Interviewer: How does a nanobody grip a surface where greasy helical side chains lie beside charged glutamates and exposed backbone? That is the problem posed by this site on a response regulator from Methanoregula sp.

The target sequence, possibly a single domain, is: MTEKTVLIVEDEGLIALHLTETLENRRFRIIGTVHSGEMALQTLEKSQKPDLIIMDIGLTGSLDGIETARKIRQQYTIPIIFLTAYSDKNRMEKAKELSAVEYLIKPVTEEDLLTAIRNALDMPKP

The starting nanobody is: DVQLQASGGGSVQAGGSLRLSCVASQNLSSNYIMGWYRQVPGSQRERVALIGGDVTRYAGSVEGRFTISRDNAKNSIYLQMNNLKPEDSAVYYCRALDMRSYWGQGTQVTVSS

Predicted structure:
């Protein structure tokens, strides 16, 4: 079986480290961690395409997570899991317009993360 | 392509110390994740320590004994290993996780009783 690959798009170091630890413990392969939507788009153009993207919905910089996802959907169908806070209600409503998207409210538990990944990848329950 | 060069391994008696170094061939973003992993023959590679920005994380088996640090000016990370035990014997690999995952060649650490 080929390990599923993940790109992490997150500008908070603690969250990125937590995701890396959690996913590696479950035999996912992290192909990259980037801190902006611009770098996520660059990674998709220049590097191996991941099976899954985990992305902070409230990215800072010129592209937030929603606009980044819209640009990704112009060329790719890679599943996206958004990480969001309750304060991001407007972004969460906009995220419902995108296909192949799941979301999780921070703080993210391992159990909720794995469930969202299984749903996004259409994987059977262990 | 980024190349990582790990060094500083060697043989020590239990209770001793070693400091591992890992130099990247070019500047990586200051927010990328770097870390140390180790492997004994026949086992899976084990995550030892991670650093991302100013945040560090350690495997439970090394917490309190090992310290990861970064010197961005030298494109380097380090692993200070204190109070070494025979079970710490392994090949140690450094890793940089940025737009791609990069692995260094290993450096052998051997701790004798």
């Amino acid at each position: 079986m080929t390990e599923k690959t993940v790109l992490i798009v997150e500008d908070e170091g603690l969250i990125a480290l937590h995701l890396t630890e959690t996913l590696e413990n479950r035999r996912f392969r992290i192909i990259g961690t980037v801190h902006s939507g611009e770098m996520a788009l660059q990674t998709l153009e220049k590097s191996q395409k991941p099976d899954l993207i985990i992305m902070d919905i409230g990215l800072t910089g010129s592209l937030d997570g929603i606009e980044t996802a819209r640009k990704i959907r112009q060329q790719y169908t890679i599943p996206i899991i958004f990480l969001t806070a309750y304060s991001d209600k407007n972004r969460m409503e906009k995220a419902k317009e995108l296909s192949a998207v799941e979301y999780l409210i921070k703080p993210v538990t391992e159990e909720d993360l794995l469930t969202a990944i299984r749903n996004a990848l259409d994987m059977p329950k262990p | 392509d980024v190349q990582l060069q790990a060094s500083g391994g060697g043989s020590v008696q239990a209770g001793g110390s070693l400091r591992l170094s890992c130099v990247a061939s070019q500047n990586l973003s200051s927010n990328y994740i770097m870390g140390w992993y180790r492997q004994v023959p026949g086992s899976q590679r084990e995550r030892v320590a991670l650093i991302g920005g100013d945040v560090t994380r350690y495997a439970g088996s090394v917490e309190g004994r090992f310290t990861i640090s970064r010197d961005n000016a030298k494109n380097s990370i380090y692993l200070q290993m204190n109070n070494l035990k025979p079970e710490d014997s392994a090949v140690y690999y450094c890793r940089a996780l940025d737009m791609r995952s990069y692995w260094g060649q290993g450096t052998q650490v051997t701790v004798s009783s």

Designer: It has to cover the nonpolar patches while giving buried polar groups a partner. At the start, binder I33, L50 and V55 gather around target L17, while binder Y37, R47 and R95 meet target E24. CDR3 runs along target I30 to T33 and sets its M99 against another helix. Numbering is sequential along each chain, not an antibody scheme. All structures and outcomes here are model predictions, untested by experiment.

Interviewer: Mutations are always in the binder, and each variant is compared with the current lead, initially the starting design. What does Y32D do in CDR1, where the tyrosine has no steady target contact?

Designer: It is predicted to bind far worse, with no reliable docking arrangement. The contacts don't explain why, and the mutation is dropped.

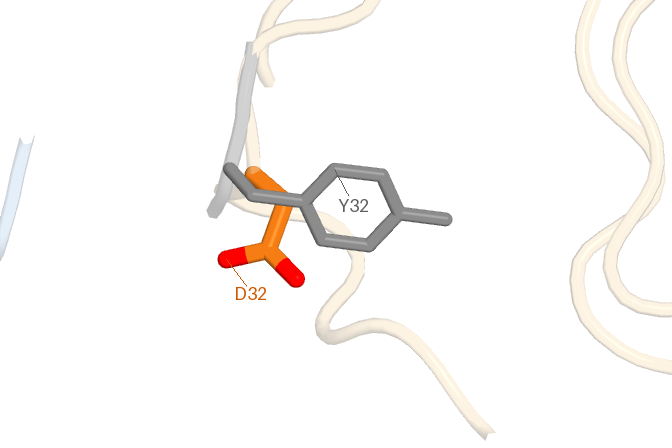
Y32D is overlaid on the earlier pose with no target residue near enough to draw; close-ups show old side chains gray, new ones orange and target residues blue. Only one of the repeated predictions is pictured each time, with dashes for its possible hydrogen bonds; the discussion ignores those that don't recur across predictions.

Interviewer: What about L97W with S101E in CDR3? L97 touches target I30, G32 and T33, and S101 pairs backbones with target I31.

Designer: This is a better predicted binder and becomes the current lead. W97 reaches target T20 and hydrogen-bonds to the I30 backbone, which binder R95 releases. E101 forms a salt bridge with target R29. Either the broader ring or the charge pair could be responsible.

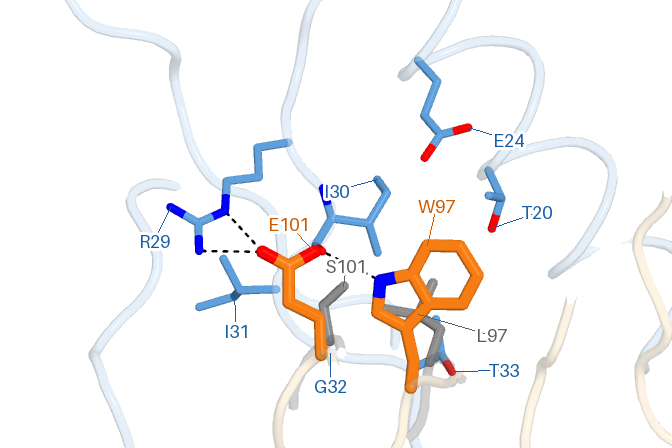
L97W and S101E are shown with target T20, E24 and R29 through T33.

Interviewer: In CDR2, R57 lies against target L17 and forms a salt bridge with E21. How does R57L fare?

Designer: It is predicted to stabilize the complex and is carried forward. Leucine touches target L17, H18 and E21. An exposed salt bridge competes with water, so nonpolar cover for this helix may be worth more.

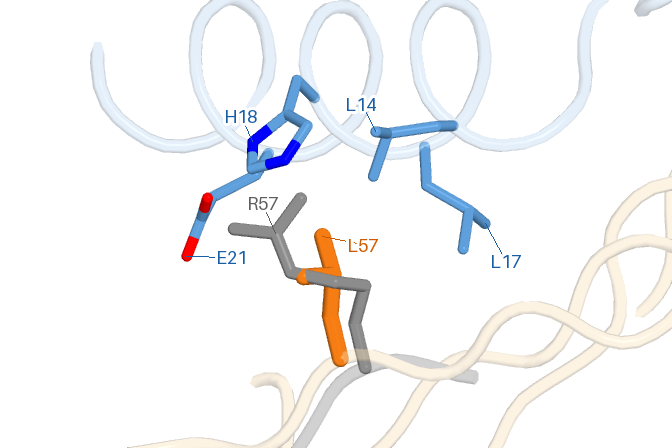
R57L is shown with target L14, L17, H18 and E21.

Interviewer: And I51L with M99F? I51 grazes target L17, while M99 rests on Q42 and T43 and hydrogen-bonds through its backbone to S47.

Designer: Predicted binding is much worse, and no credible pose emerges. A rigid ring may not fit where flexible methionine does, but I51L could also be at fault.

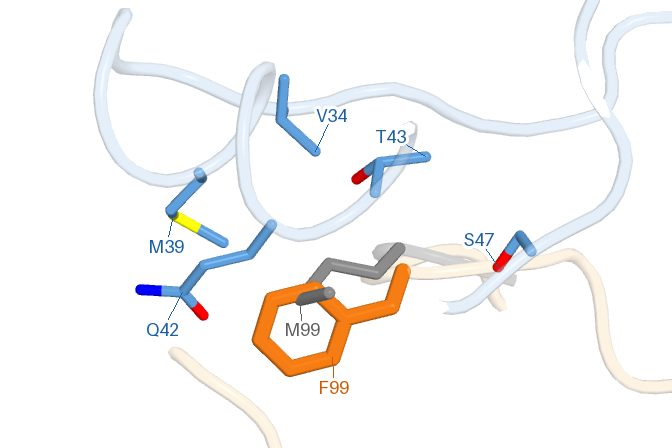
M99F is shown with target V34, M39, Q42, T43 and S47.

Interviewer: Y32 now leans on target T33 and H35, and L57 on L17, H18 and E21. What happens with Y32F and L57F?

Designer: The pair is a far poorer predicted binder. F32 has no lasting contact and F57 keeps only E21, although binder V55 gains target G13. Losing cover at L17 may matter, but the two effects can't be separated.

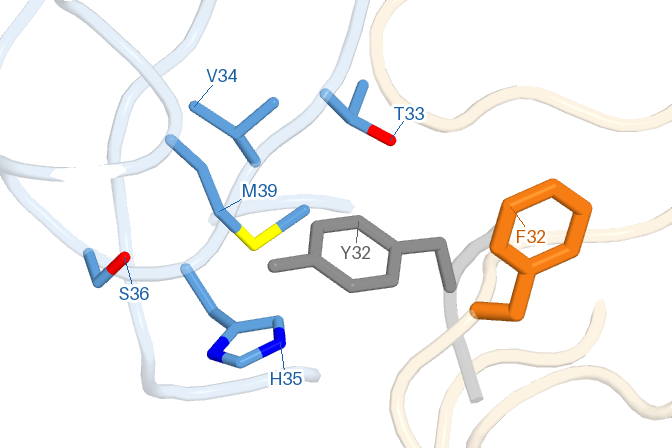
Y32F is shown with target T33 through S36 and M39.

Interviewer: What about M99G alone, removing the side chain that meets target Q42 and T43?

Designer: It is predicted to destabilize the complex greatly. Glycine retains only the backbone bond to S47, and binder W97 and D98 both lose hold of target T33. Methionine therefore seems to anchor the surrounding loop as well as fill space.

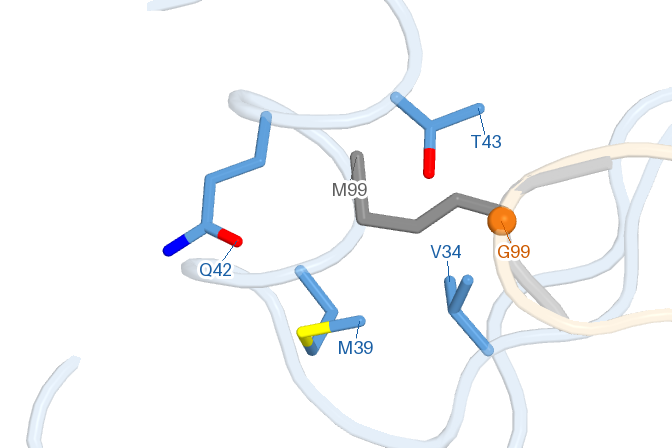
M99G is shown with target V34, M39, Q42 and T43.

Interviewer: How does Y32D behave in the current lead, where the tyrosine touches target T33 and H35?

Designer: Predicted binding is essentially unchanged, and the lead stays. Aspartate hydrogen-bonds to H35, perhaps compensating for the ring. The same mutation was very costly in the starting design, so its effect appears to depend on the rest of the binder.

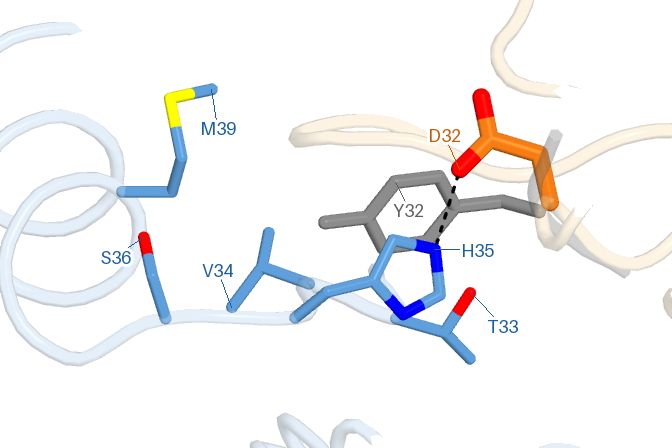
Y32D is shown with target T33 through S36 and M39.

Interviewer: Take W97Y with D98Y. W97 covers target T20, I30, G32 and T33 and bonds to the I30 backbone, while D98 pairs backbones with T33.

Designer: That variant is predicted to bind much worse. Y97 hydrogen-bonds to target E24 instead of I30 and loses G32. Y98 keeps the backbone pairing and, along with binder M99, gains target M39. The additions may not repay the loss of tryptophan's fit.

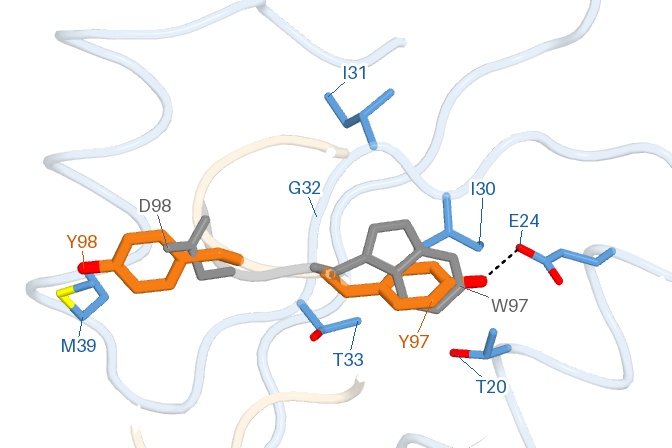
W97Y and D98Y are shown with target T20, E24, I30 through T33 and M39.

Interviewer: What of Y32S with G52A? Y32 sits against target T33 and H35, and G52 in CDR2 only skims G13 and L17.

Designer: Together they give a better predicted binder, the new current lead. S32 hardly reaches H35, while the alanine methyl settles against L17. Filling that small gap is a plausible gain, though neither mutation is isolated.

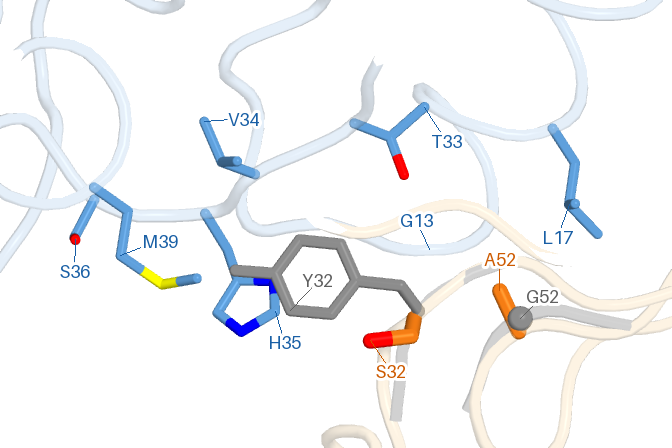
Y32S and G52A are shown with target G13, L17, T33 through S36 and M39.

Interviewer: L50 contacts target L17 and T20, and L57 contacts L17 and E21. What do L50N and L57N do?

Designer: They are predicted to destabilize the complex severely. Both asparagines only brush those partners, and binder R47 loses its bonds to target E24 and N25. Polar amides probably make poor cover for a leucine, and the loosening seems to spread.

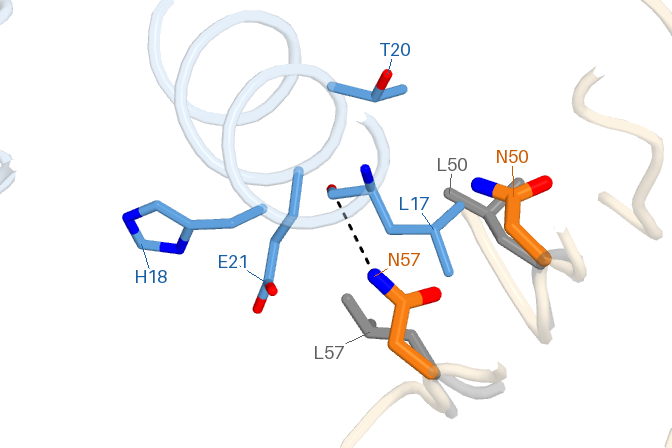
L50N and L57N are shown with target L17, H18, T20 and E21.

Interviewer: And L50N with R100M? L50 lies on target L17 and T20, whereas R100 just grazes I31, G32 and S47.

Designer: This too is a far poorer predicted binder. N50 has little hold on the helix, and M100 remains marginal, near I31 and S47. Suspicion falls on position 50, which gives up more contact.

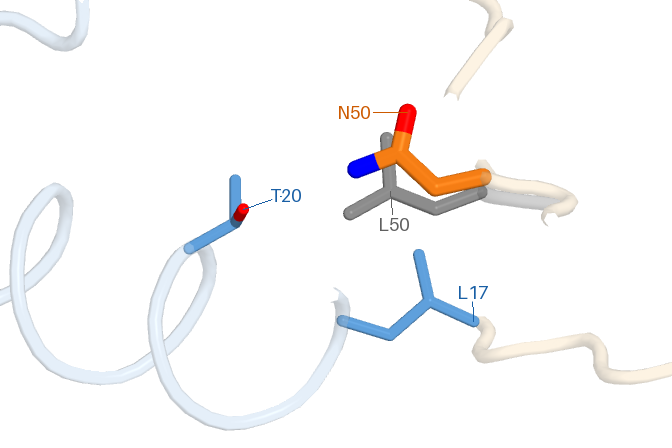
L50N is shown with target L17 and T20.

Interviewer: How about W97F with M99G? W97 spans target T20, I30, G32 and T33, and M99 now meets M39, Q42 and T43.

Designer: The variant is predicted to bind far worse. F97 loses T20 and the I30 hydrogen bond. G99 leaves the helix and takes over D98's backbone pairing with target T33, suggesting a shifted loop. M99G was already very damaging alone, so phenylalanine's share is unclear.

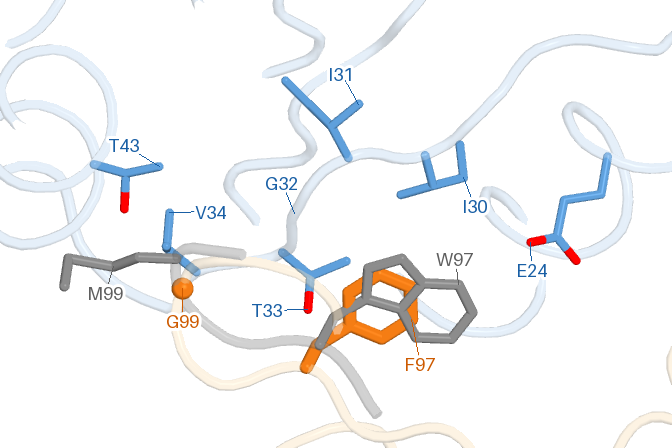
W97F and M99G are shown with target E24, I30 through V34 and T43.

Interviewer: Consider L50I with R95P, replacing the leucine on target L17 and T20 and the CDR3 arginine paired with E24.

Designer: Predicted binding is drastically worse, with no trustworthy placement of the nanobody. Proline removes the charge and constrains the backbone, while isoleucine branches closer to the main chain. Either could disturb the fit.

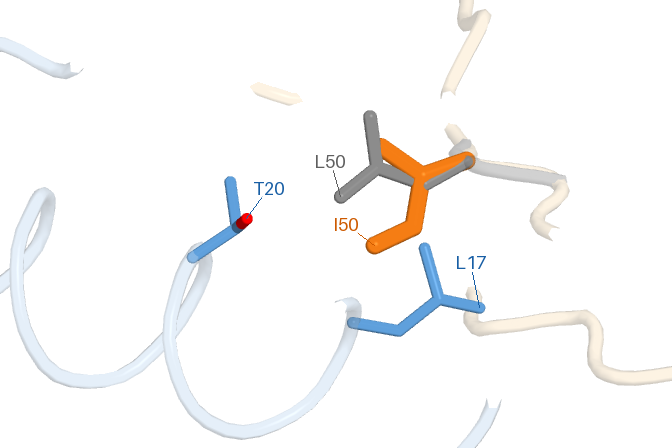
L50I is overlaid on the earlier pose with target L17 and T20.

Interviewer: What happens with W97L and D98Q? The tryptophan reaches from target T20 to I30, G32 and T33, and the aspartate pairs backbones with T33.

Designer: The result is a poorer predicted binder. L97 touches only I30, whose backbone bond returns to binder R95. Q98 preserves the T33 pairing, so the smaller footprint at 97 is the likelier cause.

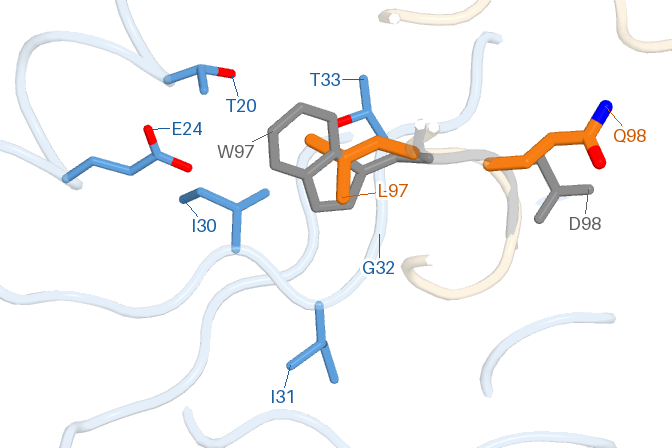
W97L and D98Q are shown with target T20, E24 and I30 through T33.

Interviewer: And L57F with R95K, where L57 touches target L17 and E21 and R95 forms the salt bridge to E24?

Designer: They are predicted to destabilize the complex. Lysine keeps the salt bridge, but F57 again holds only E21. The ring may be the wrong shape to cover L17, although lysine may carry a cost too.

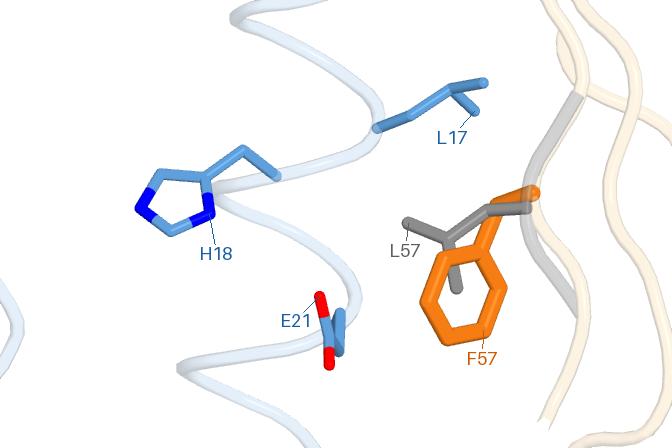
L57F is shown with target L17, H18 and E21.

Interviewer: What about W97Q with R100N? W97 both covers and hydrogen-bonds to target I30, while R100 lightly touches I31, G32 and S47.

Designer: This variant is predicted to bind worse. Q97 hydrogen-bonds to T33 and the I30 backbone, R95 regains its I30 bond, and N100 bonds to S47. Yet contact with T20 and G32 disappears, suggesting that polar bonds can't replace the broad indole surface.

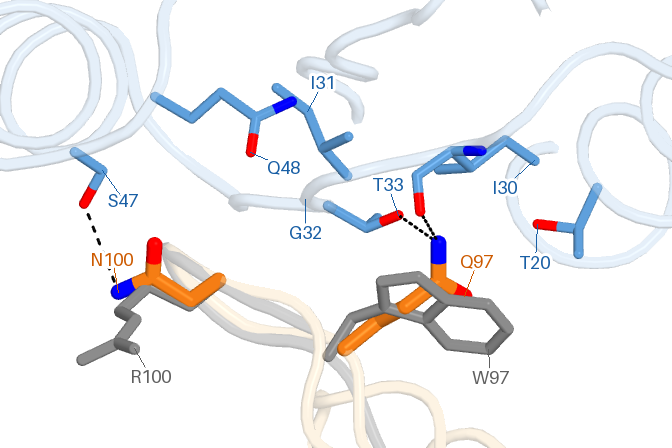
W97Q and R100N are shown with target T20, I30 through T33, S47 and Q48.

Interviewer: Take W97F with M99N, changing the ring on target T20, I30, G32 and T33 and the methionine on M39, Q42 and T43.

Designer: It makes a much poorer predicted binder. F97 loses G32 and cannot donate the I30 hydrogen bond, which R95 resumes. N99 only skims its surroundings. Both anchors appear weakened, in unknown proportion.

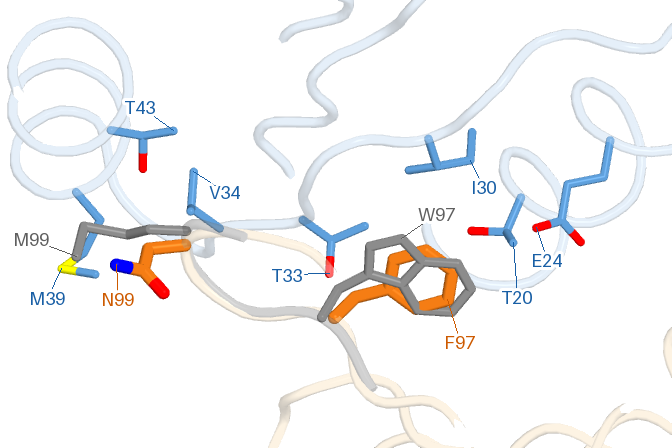
W97F and M99N are shown with target T20, E24, I30, T33, V34, M39 and T43.

Interviewer: What does L50N do by itself, at the leucine against target L17 and T20?

Designer: It is predicted to bind far worse, with asparagine scarcely reaching either residue. This mutation alone is enough for a large loss, probably because a polar amide replaces close nonpolar contact.

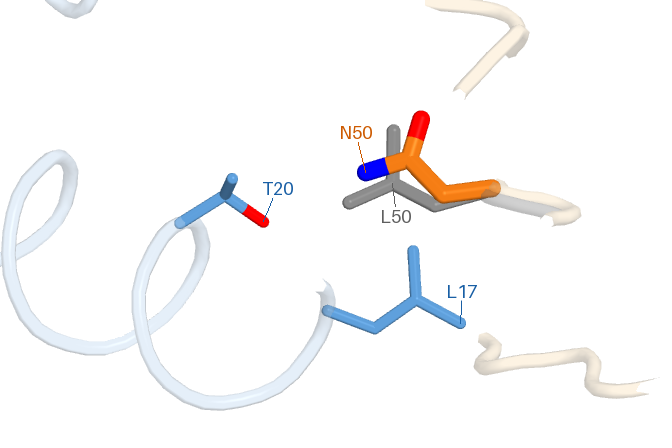
L50N is shown with target L17 and T20.

Interviewer: And I33V with D98A? I33 in CDR1 contacts target A16, L17 and T33, and D98 pairs backbones with T33.

Designer: Predicted binding stays about level, and neither mutation is adopted. V33 retains only L17, while A98 keeps the backbone pairing. Those may be the contacts that matter at these positions.

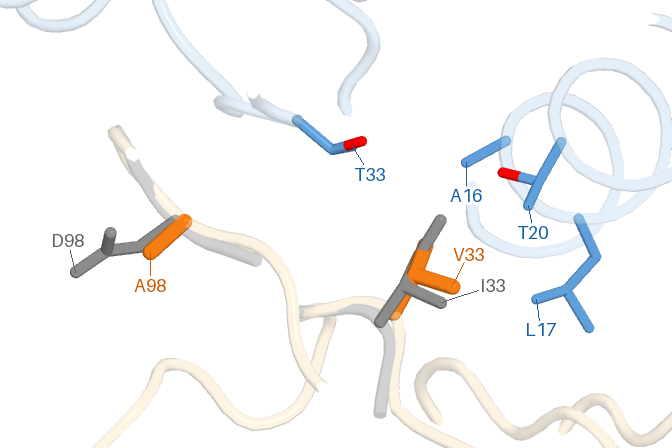
I33V and D98A are shown with target A16, L17, T20 and T33.

Interviewer: Which design comes out best overall?

Designer: The one carrying Y32S, G52A, R57L, L97W and S101E. It is a far better predicted binder than the start, and its interface is modelled with confidence.

Its sequence is: DVQLQASGGGSVQAGGSLRLSCVASQNLSSNSIMGWYRQVPGSQRERVALIAGDVTLYAGSVEGRFTISRDNAKNSIYLQMNNLKPEDSAVYYCRAWDMREYWGQGTQVTVSS

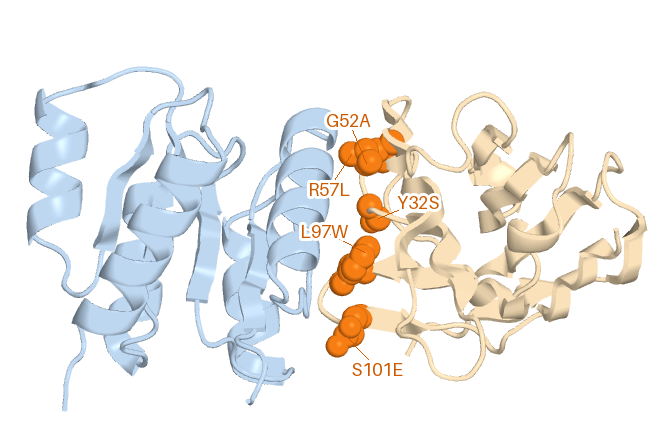
The final complex shows the target in pale blue, the binder in pale orange and side chains that differ from the start as orange spheres.

Interviewer: So what does this target want from a binder?

Designer: The predictions favor an aliphatic cluster around target L17, built from binder I33, L50, A52, V55 and L57. Leucine at 50 has direct support, and at 57 it outperforms arginine. In CDR3 they favor tryptophan at 97, combining broad contact with a bond to the target I30 backbone, and methionine at 99 against target M39, Q42 and T43.

The favored design also matches charges, with binder R47 and R95 meeting target E24, helped by a hydrogen bond from Y37, and binder E101 meeting target R29. Position 98 seems to contribute mainly its backbone, and 32 can be small and polar in the improved designs.

The predictions argue against asparagine at 50 and glycine at 99. More tentatively, since these changes only appear in pairs, they disfavor phenylalanine or asparagine at 57 and 99, proline at 95 and smaller side chains at 97.